# Side-chain changes in a minibinder against TsaE

The target is the tRNA threonylcarbamoyladenosine biosynthesis protein TsaE from Spiroplasma.

Target sequence: MEIKKITDWDPIIEELDNFKNQEFFLLLTGDLGAGKTTFTKALLKKFGITQVVNSPTFVILNQYEIKNGLLNHMDAYRLDKTDDFELYEEQFENSFNVIEWPENLNLDFKNKLGWHLDIKFNQQGNREVRVIKNLKDFRGE

Starting binder sequence: MSERERRERLRELAREALRLLKRVREKRRAQGRPIDFDAMNARMNLVFALARSGDAAGIEAQIAELEAELR

In silico complex, binder last:
């Protein structure tokens, strides 16, 4: 699926809105600067989060209140194998979780409800997104 | 104290701080008070940073502040 403008995300965001009150893992992988954070801001706006959403790159995890629940936005870019992943995992319970760079978490997502979006630049300088609507084959190696 | 024991202590302190922070949030919600998620996020990320840097005394200070907020 090609993304040329922010509104091209709308069909994906509308479908994800159906999961906002469940424990859910939205895993975002792909090229640095390809739009993981820009997409996340659009999703959070759909979920009713209207305050300024800053990149969590220097901040590991931000929590937001959504209607009838919590949303976690995590950027694992700076994490490595020496981090205590259980501290972060405990925060994901009963929440909608948007995780950038989930491959750095060294956690097993295969039994979790969620989607994997892989976002890369294409040859035209636009974005190509691969949408995988389960986590059974996700490898966070 | 060994390095493994130090890491385990840091983890335990960080977990306690994070659980207290959750209790502060739930207490405010039960009281009908507004929740300042920016302040809560800043506190949570400070605890993560203190744990990653090995600053047990910093985490202990956060625990003390959070316990005071619960009283």

All structures and outcomes here are computed, not measured, and each effect comes from comparing predicted interfaces.

## 1. Asparagine 41 to tyrosine, phenylalanine 48 to valine

Both changes fall in the binder's second helix. Asn41 rests against the target's Asn62 and Gln63 and hydrogen-bonds to the Gln63 backbone, while Phe48 lies among the target's Ile60, Leu61, Leu87 and Tyr88.

What the pair does, in the prediction, is sharply reduce binding relative to the parent, the best design so far. The candidate cannot be placed reliably on the target, so its contacts are unknown. Crowding at 41 and a cavity at 48 are both plausible causes.

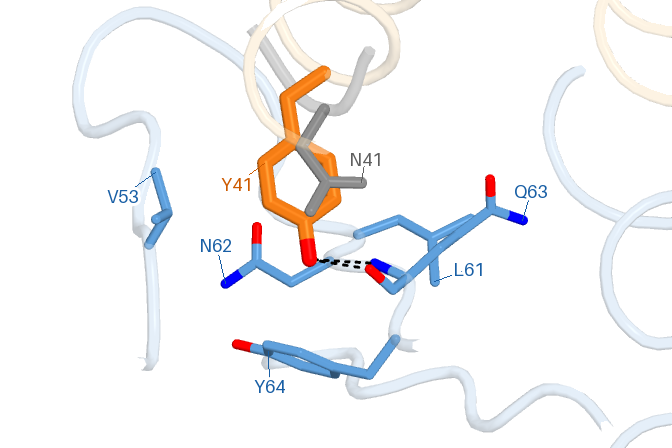
Asparagine 41 to tyrosine near the target's Asn62, Gln63 and Tyr64, with the old side chain gray, the new one orange and target residues blue. Dashes in these pictures mark polar contacts in a single prediction; some don't hold up in repeat predictions, and the text doesn't count them.

## 2. Arginine 29 to lysine, phenylalanine 48 to methionine

Arg29, in the binder's first helix, forms a salt bridge with the target's Glu65. Phe48 occupies the hydrophobic patch between the target's Ile60 and Tyr88.

The predicted verdict on these changes is reduced binding. Lys29 keeps the salt bridge. Met48 touches the target's Leu87, Tyr88 and Gln91 but leaves Ile60 and Leu61, and the binder's Phe37 loses contact with the target's Gln63 and Leu70. A flexible chain may fill the patch less well than a ring, although either change could be responsible.

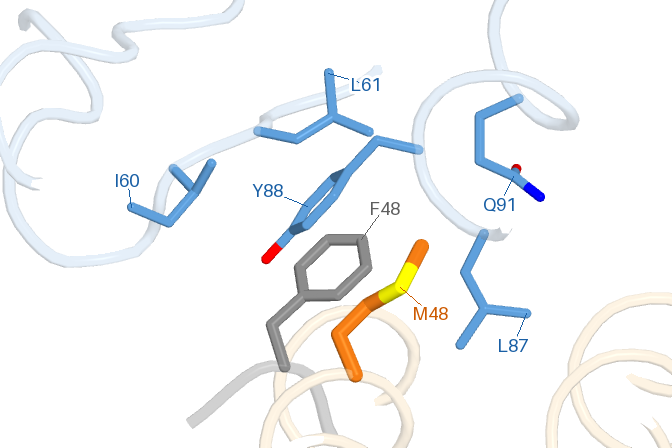
Phenylalanine 48 to methionine among the target's Ile60, Leu61, Leu87, Tyr88 and Gln91.

## 3. Arginine 15 to lysine

In the first helix, the binder's Arg15 lies against the target's Leu87 and pairs with Glu90.

Computationally, the candidate binds comparably to the parent, which stays in place. Lys15 gives up Leu87 but forms salt bridges with both Glu86 and Glu90. This acidic stretch of target helix appears to accept either positive side chain.

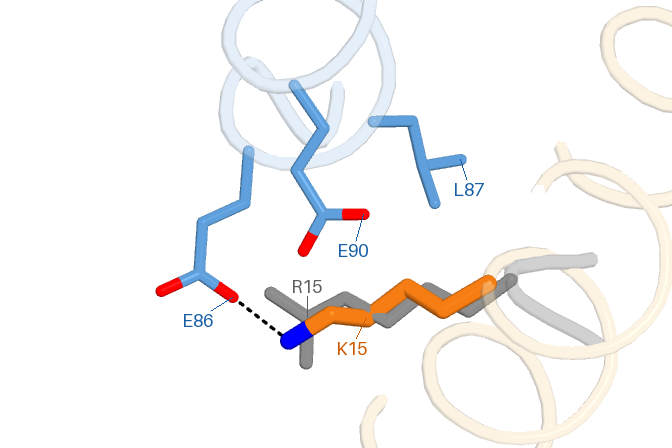
Arginine 15 to lysine beside the target's Glu86, Leu87 and Glu90.

## 4. Methionine 44 to glutamine

The binder's Met44, in the second helix, sits against Leu61 and Gln63 of a target strand.

The change seems to hurt predicted binding. Gln44 makes a hydrogen bond to the Leu61 backbone but loses methionine's close fit against both residues. An amide must shed water to enter an interface, and the new bond probably cannot repay both that cost and the lost nonpolar contact.

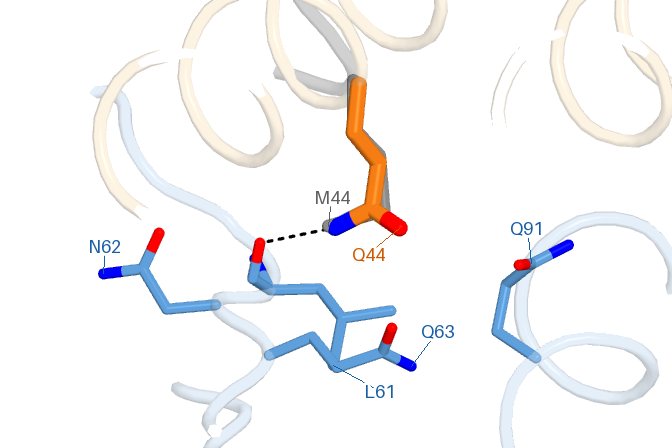
Methionine 44 to glutamine near the target's Leu61, Asn62, Gln63 and Gln91.

## 5. Arginine 11 to methionine

Arg11, in the binder's first helix, leans on the target's loop residue Asp84 and forms a salt bridge with it.

What this change does is leave modelled binding about where it was. Met11 touches both Asp84 and Leu87 of the target, while its own salt bridge and the one from the binder's Arg15 to Glu90 disappear. These charge pairs may be worth little, or the added hydrophobic contact may offset their loss.

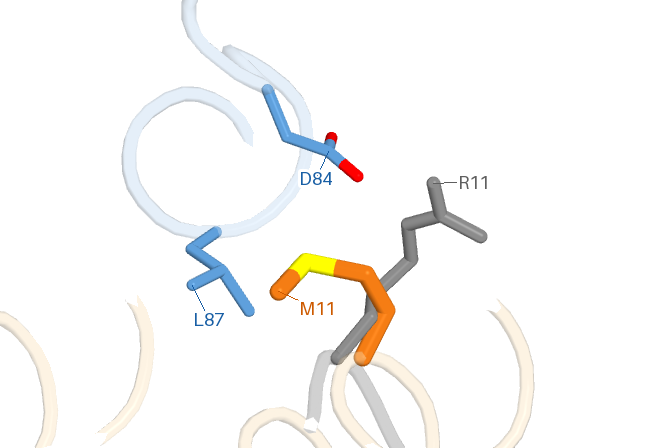
Arginine 11 to methionine next to the target's Asp84 and Leu87.

## 6. Arginine 11 to lysine, arginine 15 to lysine

In the parent, these binder arginines pair with the target's Asp84 and Glu90, respectively.

The computed verdict is essentially unchanged binding. Lys11 still touches Asp84 but moves its salt bridge to the target's Glu86, and Lys15 pairs with Glu86 and Glu90 while resting on Leu87. With several carboxylates in reach, flexible side chains can apparently swap partners at little cost.

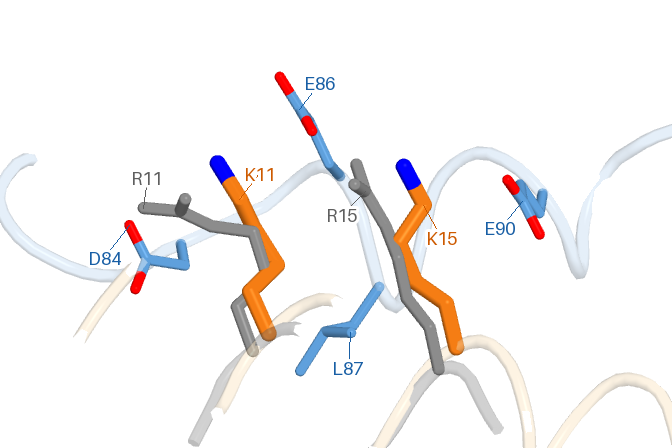
Arginines 11 and 15 to lysine, facing the target's Asp84, Glu86, Leu87 and Glu90.

## 7. Arginine 29 to lysine, asparagine 41 to aspartate

The binder's Arg29 pairs with the target's Glu65, and Asn41 fits against Asn62 and Gln63 on the same strand.

Computationally, this candidate binds far less favorably than the parent. Lys29 preserves the salt bridge. Asp41 is still modelled with a hydrogen bond to the Gln63 backbone but no longer nestles against that residue, and the binder's Phe37 loses the target's Gln63 and Leu70. Burying a negative charge against the strand could be costly, but the lysine's share of the loss is unknown.

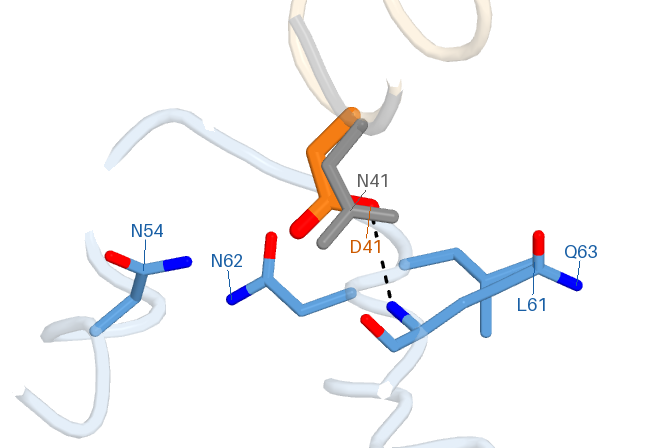
Asparagine 41 to aspartate beside the target's Leu61, Asn62 and Gln63.

## 8. Asparagine 41 to phenylalanine

Here the binder's Asn41, with its hydrogen bond to the target's Gln63 backbone, is replaced alone.

The change seems to hurt predicted binding badly. Phe41 spreads over the target's Asn62, Gln63 and Tyr64 but cannot form the hydrogen bond, and the binder's Phe37 loses touch with Gln63. The site probably needs a compact polar group that both fits the strand and satisfies its backbone.

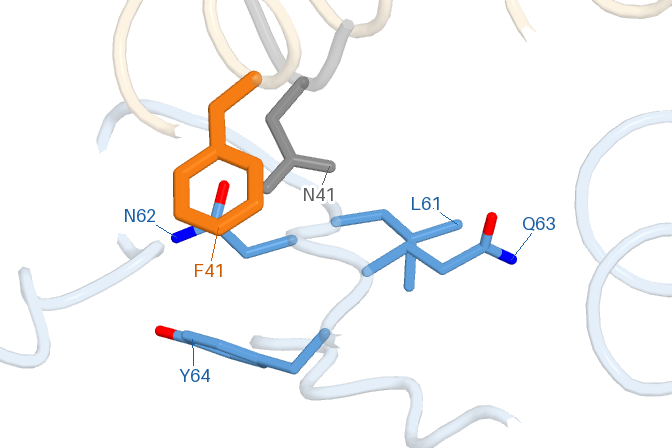
Asparagine 41 to phenylalanine along the target's Asn62, Gln63 and Tyr64.

## 9. Phenylalanine 37 to tryptophan

Phe37, early in the binder's second helix, covers the target's Gln63, Tyr64, Glu65 and Leu70.

What tryptophan does here is boost predicted binding, and the candidate becomes the parent. Trp37 gives up Tyr64, keeps the other contacts and adds a hydrogen bond to Glu65. Indole likely suits this mixed surface because it offers a broad nonpolar face to the leucine and an NH to the carboxylate.

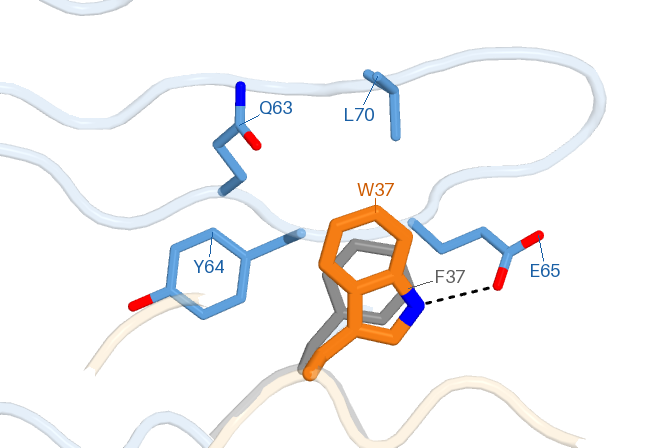
Phenylalanine 37 to tryptophan against the target's Gln63, Tyr64, Glu65 and Leu70.

## 10. Asparagine 41 to serine, arginine 52 to phenylalanine

The binder's Asn41 holds the target strand at Asn62 and Gln63. Further along the second helix, Arg52 hydrogen-bonds to the backbone of the target's Arg78, touches Leu79 and pairs with Asp83.

The predicted verdict is greatly reduced binding. Ser41 keeps the backbone hydrogen bond but loses the snug contact with Gln63. Phe52 abandons arginine's partners for the target's Asp84 and Tyr88, and the binder's Asn45 loses its bond to the Ile60 backbone. Polar anchoring appears to weaken along the helix, though neither change can be blamed alone.

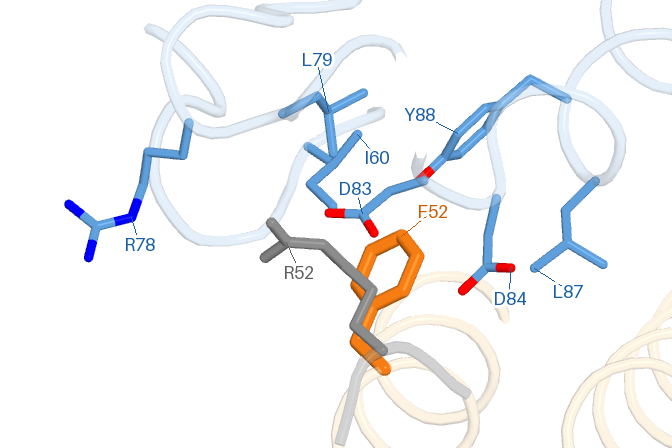
Arginine 52 to phenylalanine near the target's Arg78, Leu79, Asp83, Asp84 and Tyr88.

## 11. Arginine 15 to lysine

In the Trp37 parent, the binder's Arg15 forms salt bridges with the target's Glu86 and Glu90.

Computationally, the lysine candidate binds about as well as the parent. Lys15 keeps both partners and touches the target's Leu87, while the binder's Arg19 picks up a salt bridge with Glu90. The charge network seems to rearrange without gaining strength.

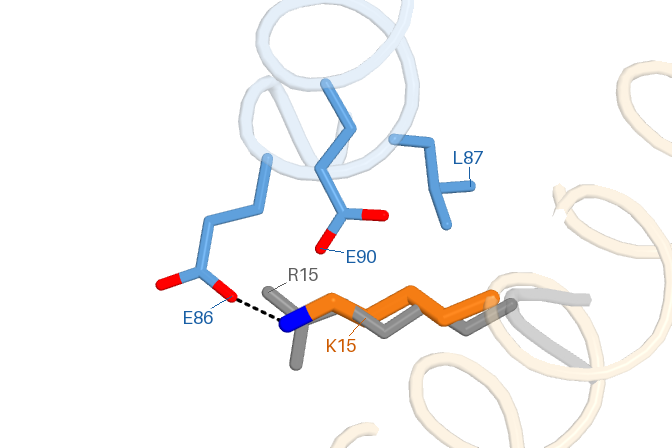
Arginine 15 to lysine in the Trp37 binder, near the target's Glu86, Leu87 and Glu90.

## 12. Lysine 22 to arginine, asparagine 45 to proline

Lys22, in the binder's first helix, only grazes the target's Gln91. Asn45, in the middle of the second, touches the target's Phe58 and Val59 and hydrogen-bonds to Asn62 and the backbone of Ile60 and Leu61.

Together the changes seem to hurt predicted binding severely. Arg22 just brushes the target's Glu90 and Gln91, and Pro45 retains only the Val59 contact. Proline removes the hydrogen bonds and tends to bend helices, so it is a plausible cause, but it is not tested separately.

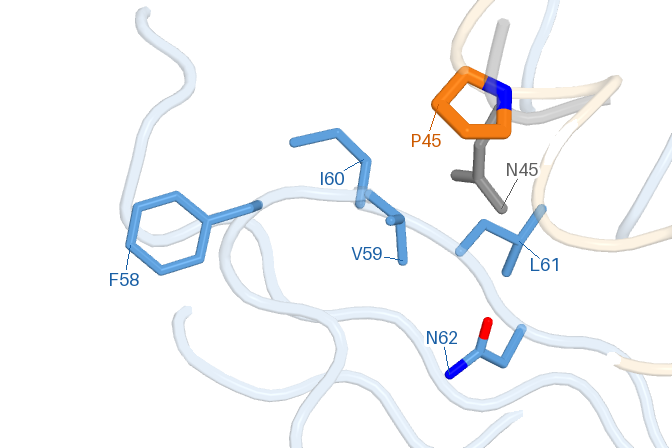
Asparagine 45 to proline beside the target's Phe58, Val59, Ile60, Leu61 and Asn62.

## 13. Alanine 42 to phenylalanine

Ala42, in the binder's second helix, has no consistent contact with the target.

What the change does is leave predicted binding much as it was, so the parent is kept. Phe42 reaches the target's Phe58, while the binder's Asn45 loses its hydrogen bond to Asn62. The gain and the loss may roughly cancel.

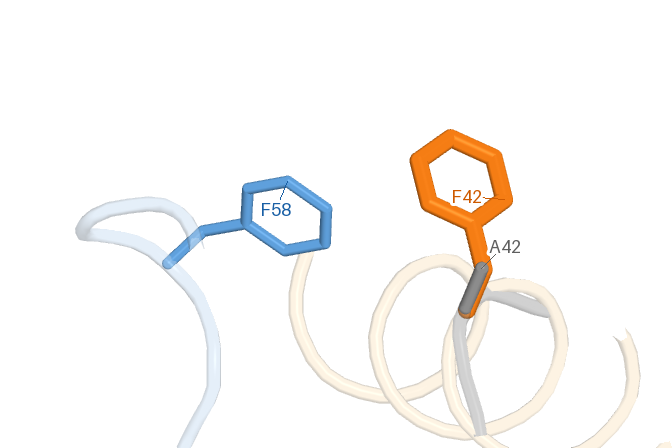
Alanine 42 to phenylalanine next to the target's Phe58.

## 14. Alanine 42 to phenylalanine, alanine 49 to asparagine

The binder's Ala42 is essentially clear of the target, whereas Ala49, two helical turns on, touches the target's Phe58.

The computed verdict is improved binding, and both changes pass into the new parent. Phe42 lies against Phe58, and Asn49 hydrogen-bonds to the Phe58 backbone and to the target's Arg78. The binder's Met44 also gains contact with the target's Gln91, while Phe48 loses Leu61.

Since Phe42 alone makes little difference, the gain appears to come with Asn49, whose amide can both donate and accept hydrogen bonds among the target's loops. Whether it needs Phe42 alongside it is untested.

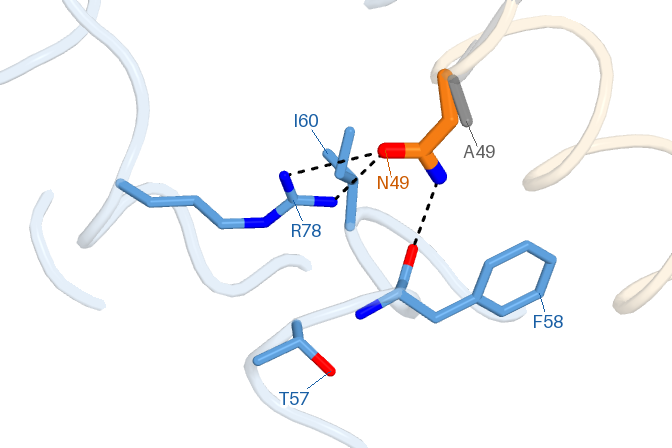
Alanine 49 to asparagine near the target's Thr57, Phe58, Ile60 and Arg78.

## 15. Arginine 15 to lysine

In the current parent, the binder's Arg15 rests on the target's Leu87 and pairs with Glu90.

Computationally, the candidate is on a par with the parent, and arginine stays. Lys15 keeps Leu87 and forms salt bridges with both Glu86 and Glu90. The added pairing probably counts for little because water competes for surface charges.

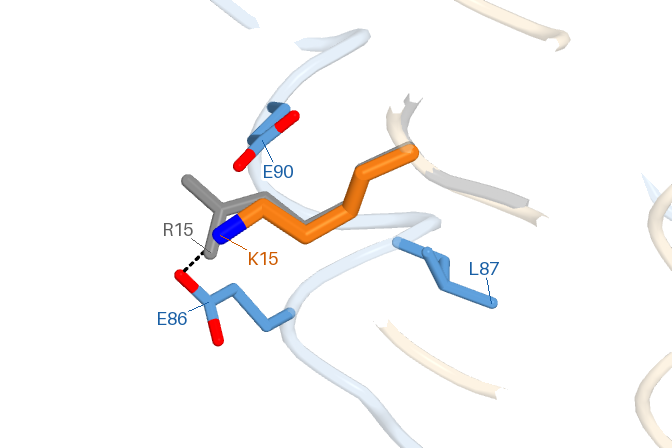
Arginine 15 to lysine in the binder carrying Phe42 and Asn49, beside the target's Glu86, Leu87 and Glu90.

## 16. Arginine 15 to glycine, phenylalanine 48 to histidine

The binder's Arg15 contacts the target's Leu87 and Glu90, and Phe48 sits among Ile60, Leu87 and Tyr88.

The pair seems to hurt modelled binding. Gly15 loses the salt bridge and only skims Leu87, while His48 keeps Leu87 and Tyr88 but, like methionine earlier, misses Ile60. Glycine may destabilize the helix, and a smaller polar ring may suit the patch poorly. The two effects cannot be separated.

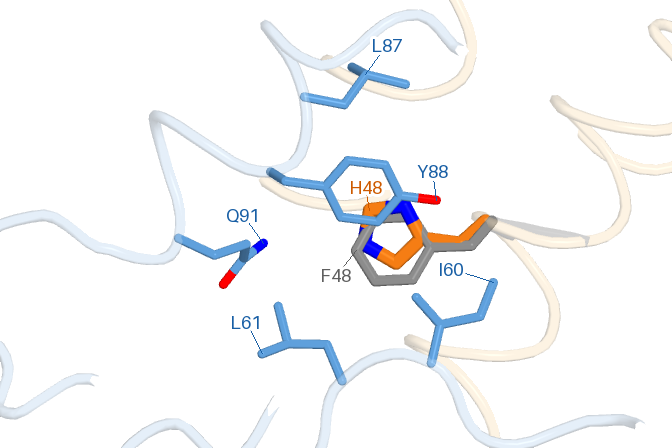
Phenylalanine 48 to histidine among the target's Ile60, Leu61, Leu87, Tyr88 and Gln91.

## The best design and what the target favors

Candidate 14 is the best overall. It carries Trp37, Phe42 and Asn49, has a confidently modelled interface and is predicted to bind far better than the starting design.

Final binder sequence: MSERERRERLRELAREALRLLKRVREKRRAQGRPIDWDAMNFRMNLVFNLARSGDAAGIEAQIAELEAELR

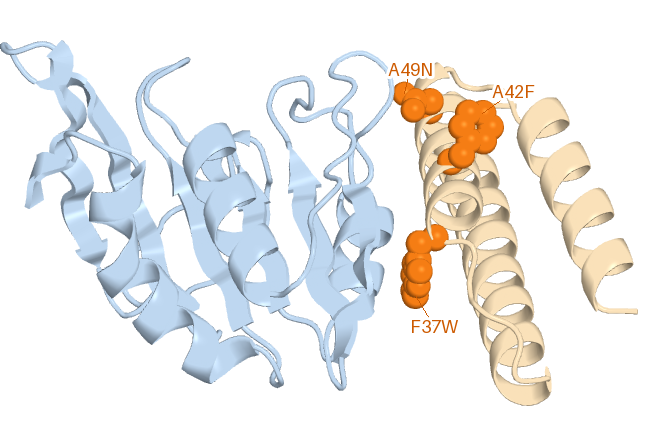
The final complex, with the target pale blue, the binder pale orange and the side chains changed from the start shown as orange spheres.

The predictions favor a binder whose second helix carries the interface, with small neutral amides facing the target's backbone from Phe58 to Gln63. That means asparagine at binder positions 41, 45 and 49. Between them, the predictions favor nonpolar bulk: tryptophan at 37 to cover the target's Leu70 and bond to Glu65, methionine at 44 against Leu61, and phenylalanine at 48 to span Ile60, Leu87 and Tyr88. Phenylalanine at 42 is accommodated but shows no benefit alone, and arginine at 52 complements the target's Asp83 and Arg78 backbone. The evidence for positions 45, 48 and 52 comes only from paired changes.

The first helix is more forgiving where it faces the target's Asp84, Glu86 and Glu90. Arginine or lysine serves at 11 and 15, and methionine also serves at 11.

The clearest things to avoid, on these predictions, are a bulky ring at 41 and a polar amide at 44. Aspartate or serine at 41, proline at 45, a smaller or more polar residue at 48, an aromatic at 52, lysine at 29 and glycine at 15 also warrant caution, since each appears only in paired changes predicted to weaken binding.